# Side-chain swaps in a minibinder against uroporphyrinogen-III synthase

The target is uroporphyrinogen-III synthase from Rhodobacterales.

Target sequence: MTPSVIVTRPAPMGAQFAGQLRARFGARVSVIVSPLLQIEHLPVVDDFTGLEGAVFTSAQSVGAVQLPVGMQAWCVGAKTAARAQAAGFHVASVADDARALVRQITQAAPRGRLAHFRGRHVHENVAGQLRAARINCTEVIAYEQHALGLTENAKTSLNGTAPVVLPLFSARTATILQEQGPFHAPLHIVVMSKQIEQVVNGLNAQSVRIAARPDGDAMTQATVSGLDSLLKCNTDG

Starting minibinder: NYKNMSKKSLKKMAKMYDIEEEYLEELFEIAEILEKMIQSGEFSGENLKELEEEYKAAVKIMKMLKKFDDDD

Here is the predicted structure of the unmutated complex.
């Protein structure tokens, strides 16, 4: 039986993750893309006069508004930074995570207003932490995430008999998935954090693995390990 | 050279591995941008490390894909 992995992360990050798995496993694993969230970019009504810099914690935000060429951008993650660079920003920071980003901005001590462009349902305390450090930072809701149903291919896999690996990157995606259960297939869940693990307890998975770190590389590594284990059991037959 | 993948080569690779052509195009585009940022000299310390780690990961994937597509 060919194990499946169902990638529920929205595009483009879901496509990137699926591509990594396809490159690693080829035909030995069925990689199914079934995003459970769709991104809608929202109109932004702020005039941004006097804005000194943008803060991006997700590449999803970078295309949401058109800002003056050369504006400073403070970014979490190299992919976010690359998108900001391509969009004409001057990248001031490429932080490993939100905590490092807040530290780097605080150390730079910008005097003017920053705007943190974020999603409606994604709640990060970056602007609050910057304001606590006396840095003027406002929040701008630049996109929204809408729930989607599983594709027919994903439903077929989840209600079949072959093992299914489910990498879940957020609690919201995990909740949407669980609301579409129960499922028949043997489930092997990979979660980015313990908080997500608590959401999926109702799915009655055969295994739940928590990534070593809450980042994409650790999620890939944990997913690959889970798939390798399933492939090894097939060859022991 | 992974940066000079033709449109024809991308379609062949996408079909061979059942990989979305859009993913491959983005992979190469991001890698090119990261390389330019690293070479600019504008970044140091933890910022440069973050760029280099992502660039190295992208190159690893591209080399793996190119190895299987290389007919020359």
């Amino acid at each position: 039986m060919t194990p499946s992995v169902i990638v529920t992360r929205p595009a483009p990050m879901g496509a990137q993750f699926a591509g990594q798995l396809r490159a690693r496993f080829g035909a030995r694993v069925s990689v199914i893309v079934s995003p459970l969230l769709q991104i809608e970019h929202l109109p932004v009504v702020d005039d941004f006069t006097g804005l000194e810099g943008a803060v991006f914690t997700s590449a999803q935000s970078v295309g949401a508004v058109q800002l003056p060429v050369g504006m400073q951008a403070w970014c979490v993650g190299a992919k976010t930074a690359a998108r900001a660079q391509a969009a004409g920003f001057h990248v001031a920071s490429v932080a490993d995570d939100a905590r490092a980003l807040v530290r780097q901005i605080t150390q730079a001590a910008p005097r003017g207003r920053l705007a943190h462009f974020r999603g409606r349902h994604v709640h990060e305390n970056v602007a609050g932490q910057l304001r606590a450090a006396r840095i003027n930072c406002t929040e701008v809701i630049a996109y929204e995430q809408h729930a989607l149903g599983l594709t027919e291919n994903a439903k077929t896999s989840l209600n079949g008999t072959a093992p299914v690996v489910l990498p879940l990157f957020s609690a919201r995606t995990a909740t949407i998935l669980q609301e579409q259960g129960p499922f028949h297939a043997p489930l092997h869940i990979v979660v980015m954090s313990k908080q997500i693990e608590q959401v999926v307890n109702g799915l009655n998975a055969q295994s739940v693995r928590i990534a070593a770190r809450p980042d994409g590389d650790a999620m890939t590594q944990a997913t690959v390990s889970g798939l390798d284990s399933l492939l090894k059991c097939n060859t022991d037959g | 050279n992974y940066k000079n993948m033709s449109k024809k080569s991308l379609k062949k690779m996408a079909k061979m591995y059942d990989i979305e052509e859009e993913y491959l195009e983005e992979l190469f585009e991001i890698a090119e941008i990261l390389e330019k940022m690293i070479q600019s000299g504008e970044f140091s310390g933890e910022n440069l490390k973050e760029l280099e780690e992502e660039y190295k990961a992208a190159v690893k994937i591209m080399k793996m894909l190119k190895k299987f597509d290389d007919d020359d």

All structures and all shifts in binding described here come from computation, and none has been checked by experiment.

## Round 1: Y17->H

With Y17->H in the binder's first helix, the design ranks worse than the start. The tyrosine only grazes target R22, and the histidine makes no lasting contact with the target. Elsewhere, binder E46 loses its hydrogen bond to target Q104.

The smaller, more polar ring may be less suited to lying against an arginine, although so faint a contact explains little. The starting design remains the running best.

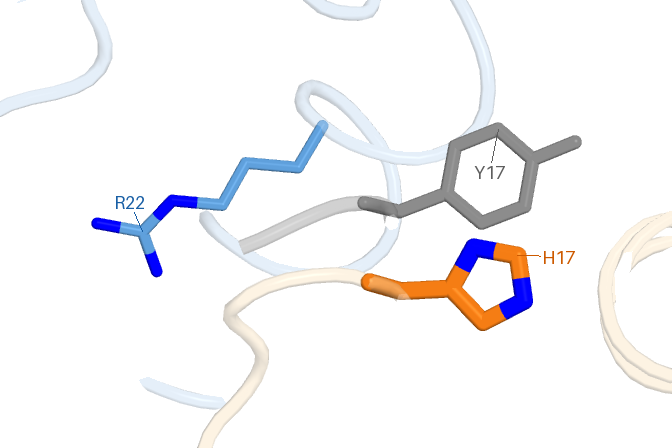
Y17->H beside target R22, with the old side chain in gray, the new one in orange and the target residue in blue. Here and below, any dashes link polar atoms that lie close in one sampled model; the description keeps to bonds found in a majority of the models.

## Round 2: L65->A

Predicted binding is weaker after L65->A in helix 3. The leucine rests against target A23, whereas the alanine has no stable partner. The hydrogen bond from binder E46 to target Q104 also disappears.

A lone methyl group is probably too short to cover the nonpolar spot that leucine reaches. The running best keeps L65.

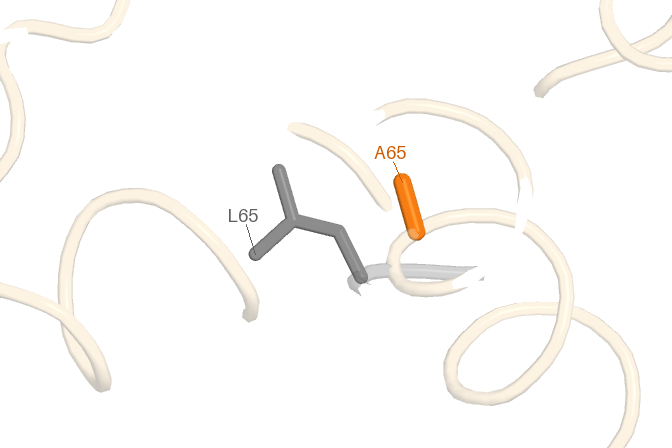
L65->A, with the old binder laid onto the new pose and no target residue near enough to draw.

## Round 3: E46->Q

The helix 3 swap E46->Q leaves predicted affinity about the same. The glutamate forms a salt bridge with target R103 and both packs against and hydrogen-bonds to target Q104. Glutamine gives these up and hydrogen-bonds to target D96. Farther away, binder Y17 gains packing against target R22, and binder Y23 against target P12.

The amide has no charge but can donate a hydrogen bond to an aspartate, so one polar interaction seems to make up for another. The swap is not carried forward.

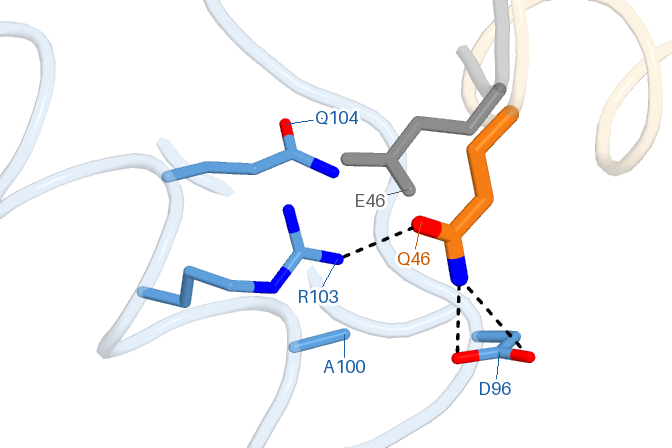
E46->Q with target D96, A100, R103 and Q104.

## Round 4: E20->Q

E20->Q, in the loop between the first two helices, ranks about level with the running best. The glutamate makes only glancing contact with target A15, R22 and V33, and the glutamine holds no consistent contact.

Neither side chain does much at the interface, which may be why removing the charge matters so little. The starting design stays in place.

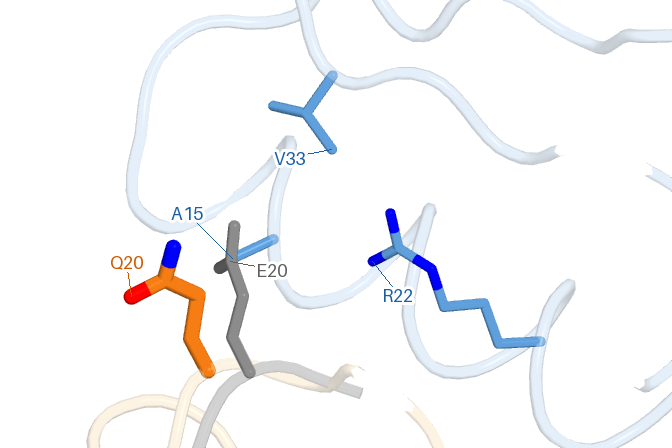
E20->Q with target A15, R22 and V33.

## Round 5: E53->K

The charge reversal E53->K in helix 3 is predicted to stabilize the complex. Neither side chain holds a steady contact with the target. The gain appears at binder D18, which adds packing and a salt bridge to its backbone hydrogen bond with target R22.

Local contacts do not explain the result. One possibility is longer-range electrostatics, since target D96 lies in the vicinity and would favor a lysine over another acid. The design with K53 becomes the running best.

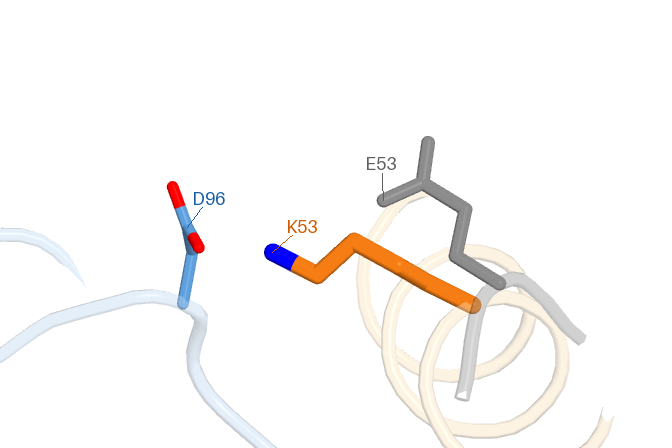
E53->K with target D96.

## Round 6: D18->E

Lengthening a loop side chain with D18->E makes no real difference to predicted binding. The aspartate engages target R22 through a backbone hydrogen bond, packing and a salt bridge. The glutamate retains only the salt bridge.

This suggests that pairing a negative charge with the arginine matters more than the exact fit. The running best keeps D18.

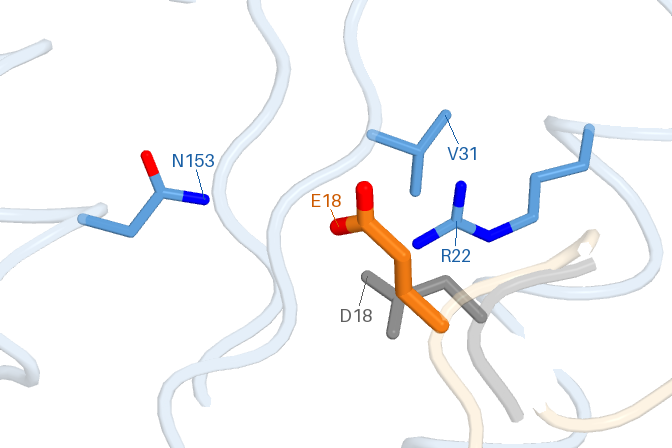
D18->E with target R22, V31 and N153.

## Round 7: E50->S

With E50->S in helix 3, the design is expected to be a stronger binder. The glutamate lies against target G77, A78, V94 and D96, which puts two acids side by side. Serine still packs against target V94, and it forms hydrogen bonds to the backbone of that residue and to target D96.

Elsewhere, binder Y17 gains packing against target R22. Binder Y23 picks up target A11 and trades its packing against target Q16 for a backbone hydrogen bond, while binder L51 loses contact with target A78.

The likely benefit is that a small hydroxyl replaces charge repulsion with hydrogen bonding. The running best now carries E53->K + E50->S.

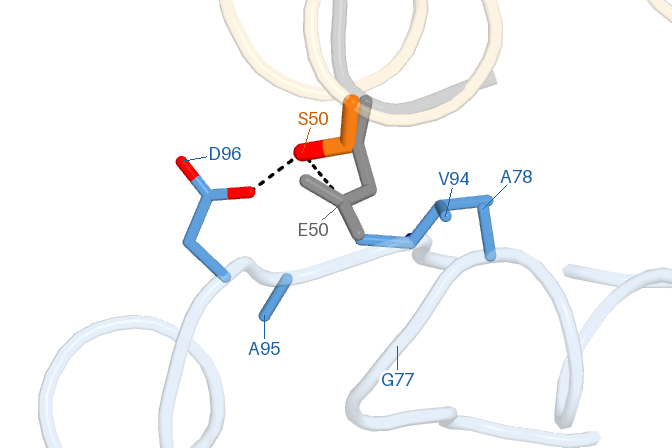
E50->S with target G77, A78, V94, A95 and D96.

## Round 8: L51->A

Predicted affinity is far lower after L51->A in helix 3. The leucine sits against target V94, while the alanine merely brushes target A78, and the binder shifts its pose. In the new arrangement, binder I33, F43 and N47 gain packing against target A86, A78 and G77, respectively. Binder Y17 loses target A23, and binder D18 loses its packing and backbone hydrogen bond with target R22.

The leucine's bulk appears to help seat the whole binder, and the new contacts do not compensate for its removal. L51 stays.

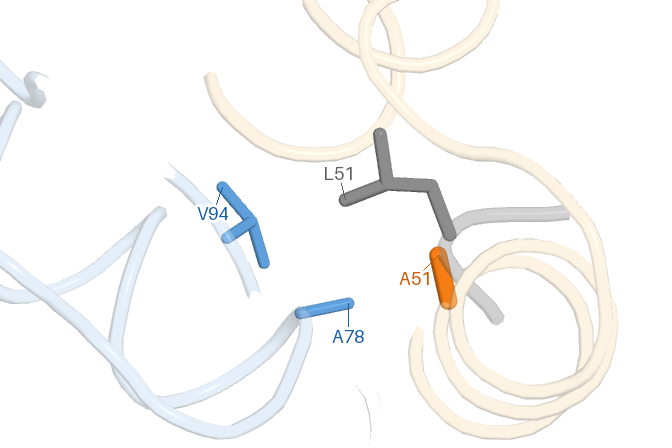
L51->A with target A78 and V94.

## Round 9: I33->E

I33->E in helix 2 ranks far worse than the running best. The isoleucine packs against target A82 and Q85, and the glutamate against target A82 and A86. Binder D18 also loses its packing against target R22, binder Y23 its backbone hydrogen bond to target Q16, and binder S50 its hydrogen bond to the backbone of target V94.

A carboxylate pressed against alanines probably sheds water without gaining a polar partner in return. The swap is dropped.

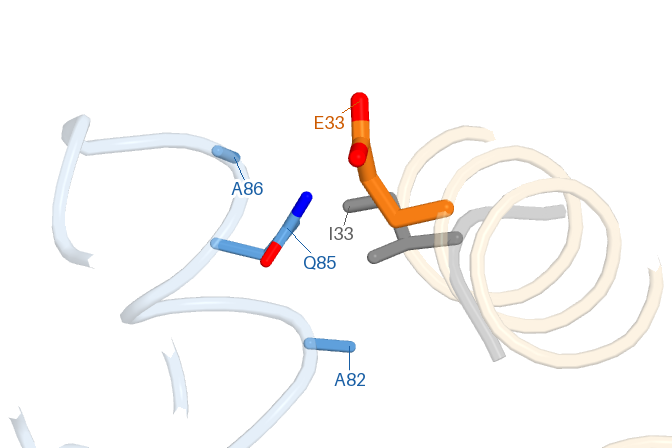
I33->E with target A82, Q85 and A86.

## Round 10: K53->Y

K53->Y is expected to give a weaker binder. The lysine has no fixed partner, whereas the tyrosine packs against target R213 and hydrogen-bonds to target D215. At the same time, binder Y17 loses its backbone hydrogen bond to target R22 and binder I19 loses target A15. Binder Y23 gives up target A11 and regains packing against target Q16.

New contacts at the swapped position are therefore no guarantee of a better design. They may be outweighed by the losses elsewhere, or by the removal of a positive charge near the target's acids. The running best keeps K53.

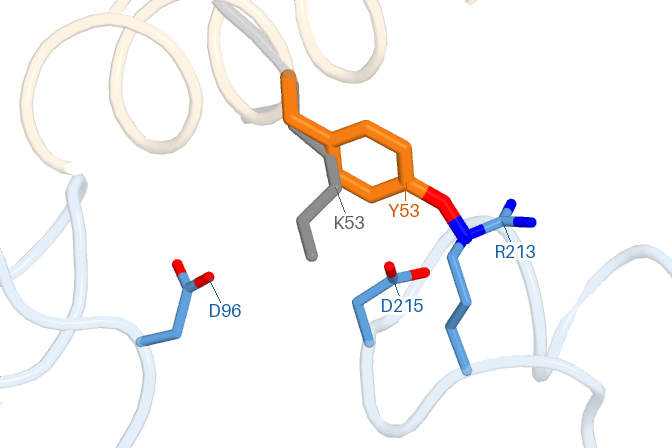
K53->Y with target D96, R213 and D215.

## Round 11: A57->S

The design ranks worse with A57->S in helix 3. Neither residue makes sustained contact with the target. Binder L51 regains packing against target A78, and binder Y23 loses its backbone hydrogen bond to target Q16.

These contacts offer no clear explanation. Serine generally favors helices less than alanine does, so the cost may lie within the binder itself. A57 is retained.

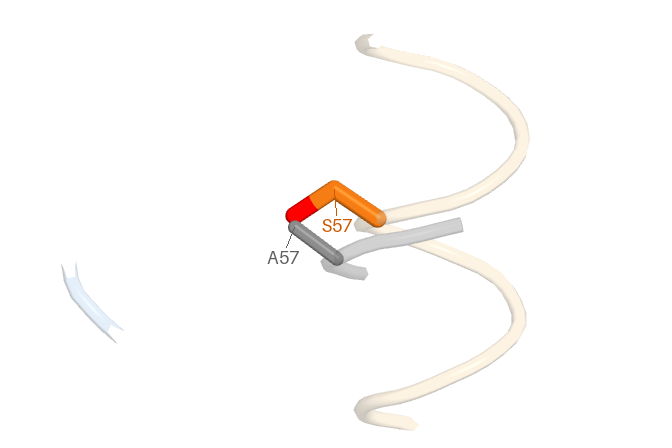
A57->S, with no target residue close enough to be shown.

## Round 12: E46->L

Predicted binding is far weaker with E46->L. In the running best, the glutamate forms a salt bridge with target R103 and a hydrogen bond to target Q104. The leucine variant cannot be placed reliably on the target, so its contacts are unknown.

Since glutamine is tolerated here in round 3, loss of charge alone is an unlikely cause. More plausibly, this polar part of the target needs a side chain that can form hydrogen bonds. E46 stays.

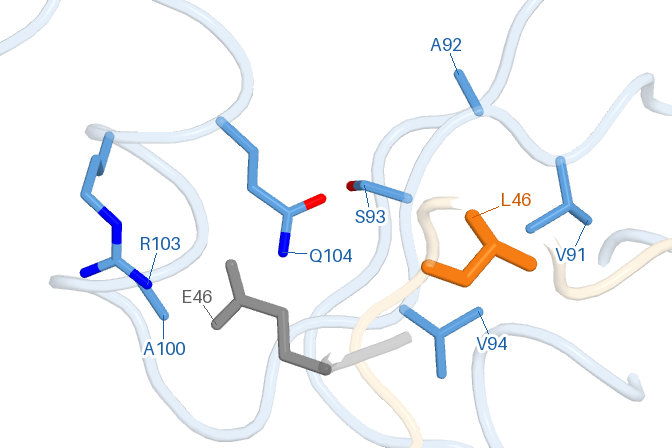
E46->L, with the variant laid onto the earlier design's pose, among target residues including V94, A100, R103 and Q104.

## Round 13: M37->L

M37->L in helix 2 is predicted to destabilize the complex greatly. The methionine spans target A81, A82, Q85 and V91, and leucine keeps only Q85. Binder I19 also loses target A15, binder E26 loses target P12, and binder Y23 loses its backbone hydrogen bond to target Q16.

Both side chains are hydrophobic, so shape is the probable cause. The long, flexible methionine seems to reach across a patch that the shorter, branched leucine cannot cover. The running best is unchanged.

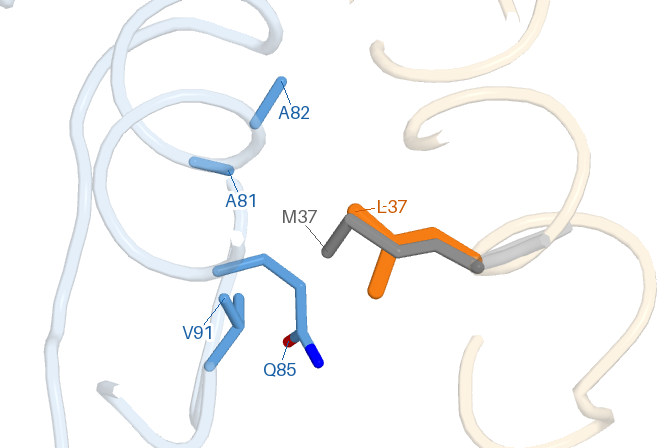
M37->L with target A81, A82, Q85 and V91.

## Round 14: Y17->R

After Y17->R, predicted affinity is lower. In the running best, the tyrosine lies against target R22 and A23 and makes a backbone hydrogen bond to R22. The new arginine only skims target R22. Binder I19 loses target A15, while binder Y23 loses target A11 and exchanges its backbone hydrogen bond to target Q16 for packing.

Repulsion between the two arginines may contribute. Histidine also ranks worse in round 1, however, which points to the loss of tyrosine's broad ring as the shared problem. Y17 is kept.

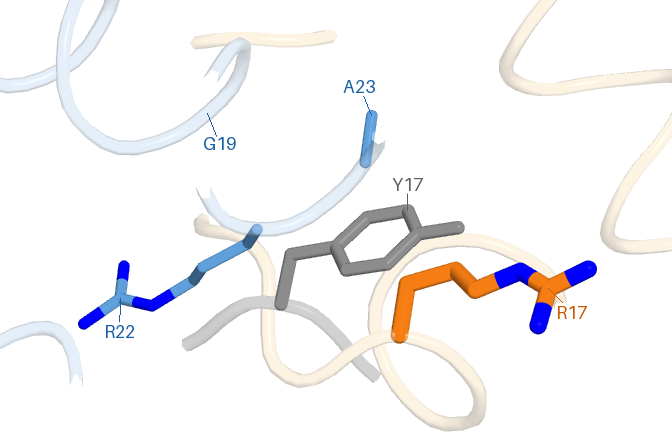
Y17->R with target G19, R22 and A23.

## Round 15: D18->L

The D18->L variant ranks worse than the running best. Leucine preserves the backbone hydrogen bond to target R22 but lacks the aspartate's salt bridge and packing. Next door, binder Y17 loses its own backbone hydrogen bond and packing with target R22, and binder I19 loses target A15.

The charge pair seems to hold this stretch of the binder against the target, a job that a nonpolar side chain cannot take over. The swap is not kept.

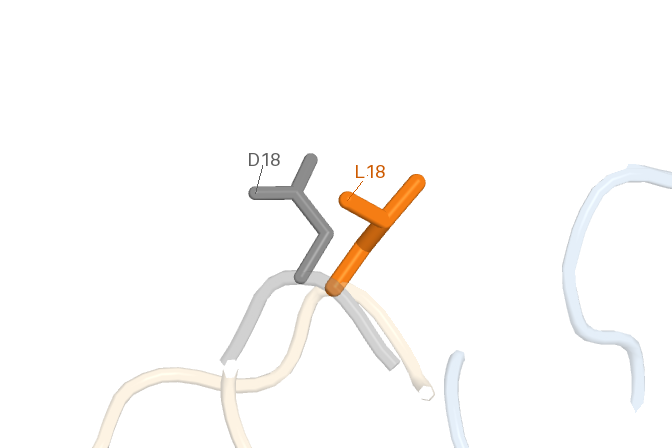
D18->L, with the old binder overlaid on the new pose and no target residue within drawing range.

## Round 16: D18->K

Reversing the charge with D18->K weakens predicted binding. The aspartate's salt bridge, packing and backbone hydrogen bond with target R22 give way to a marginal contact. Binder Y17 stops packing against target R22, and binder Y23 loses its backbone hydrogen bond to target Q16.

Glutamate is tolerated here while leucine and lysine both rank worse, so the position appears to call for an acid. D18 remains.

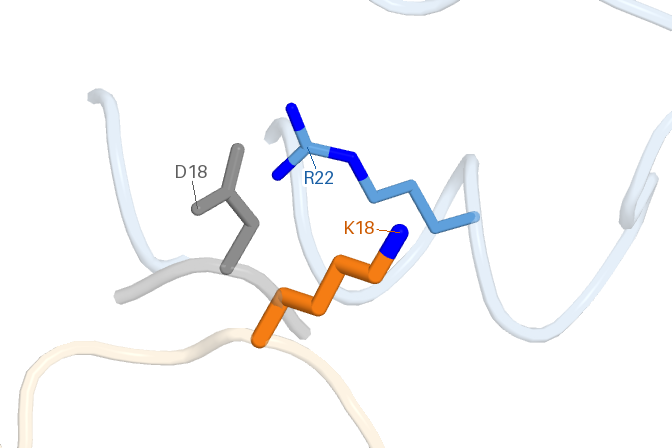
D18->K with target R22.

## Final design: E50->S + E53->K

The best design overall is the one from round 7, carrying E50->S + E53->K. It ranks far better than the start, and its interface is predicted with confidence.

Final sequence: NYKNMSKKSLKKMAKMYDIEEEYLEELFEIAEILEKMIQSGEFSGENLKSLEKEYKAAVKIMKMLKKFDDDD

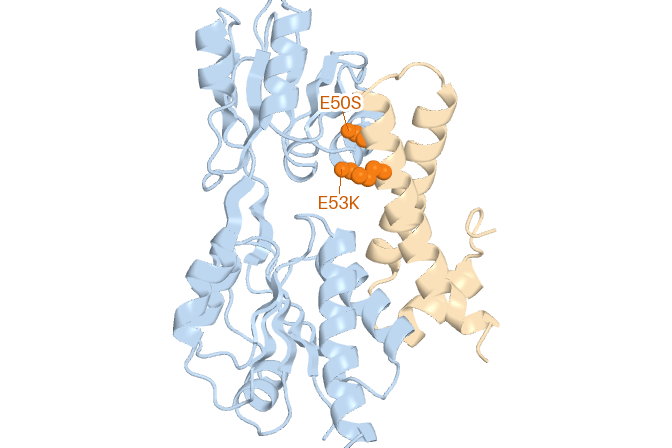
The whole final complex, with the target in pale blue, the binder in pale orange and the side chains from E50->S + E53->K as orange spheres.

## What this target wants from a binder

The predictions favor a hydrophobic center, where binder I30, I33, L34, M37, F43 and L51 cover the target helix around A82 and the nearby V91 and V94. Within it, they favor a nonpolar side chain at 33, methionine's reach at 37 and leucine's bulk at 51. An acid at 33, leucine at 37 and alanine at 51 each carry a large predicted cost.

Beside that center, the models prefer polar residues. Binder position 46 suits a hydrogen-bonding side chain, either glutamate or glutamine, and does very poorly with leucine. Position 50 does better with a small hydroxyl than with an acid next to target D96. Lysine is preferred to glutamate or tyrosine at 53, and alanine to serine at 57, although neither preferred residue has a steady target contact.

Around target R22, the predictions favor tyrosine at binder position 17 and an acid at 18, with positive charge best avoided at both. Leucine is preferred to alanine at 65, while position 20 tolerates losing its charge. Modelled salt bridges from binder E26, E54 and K60 to target R83, K79 and D217, respectively, also line the interface, though no swap tests them.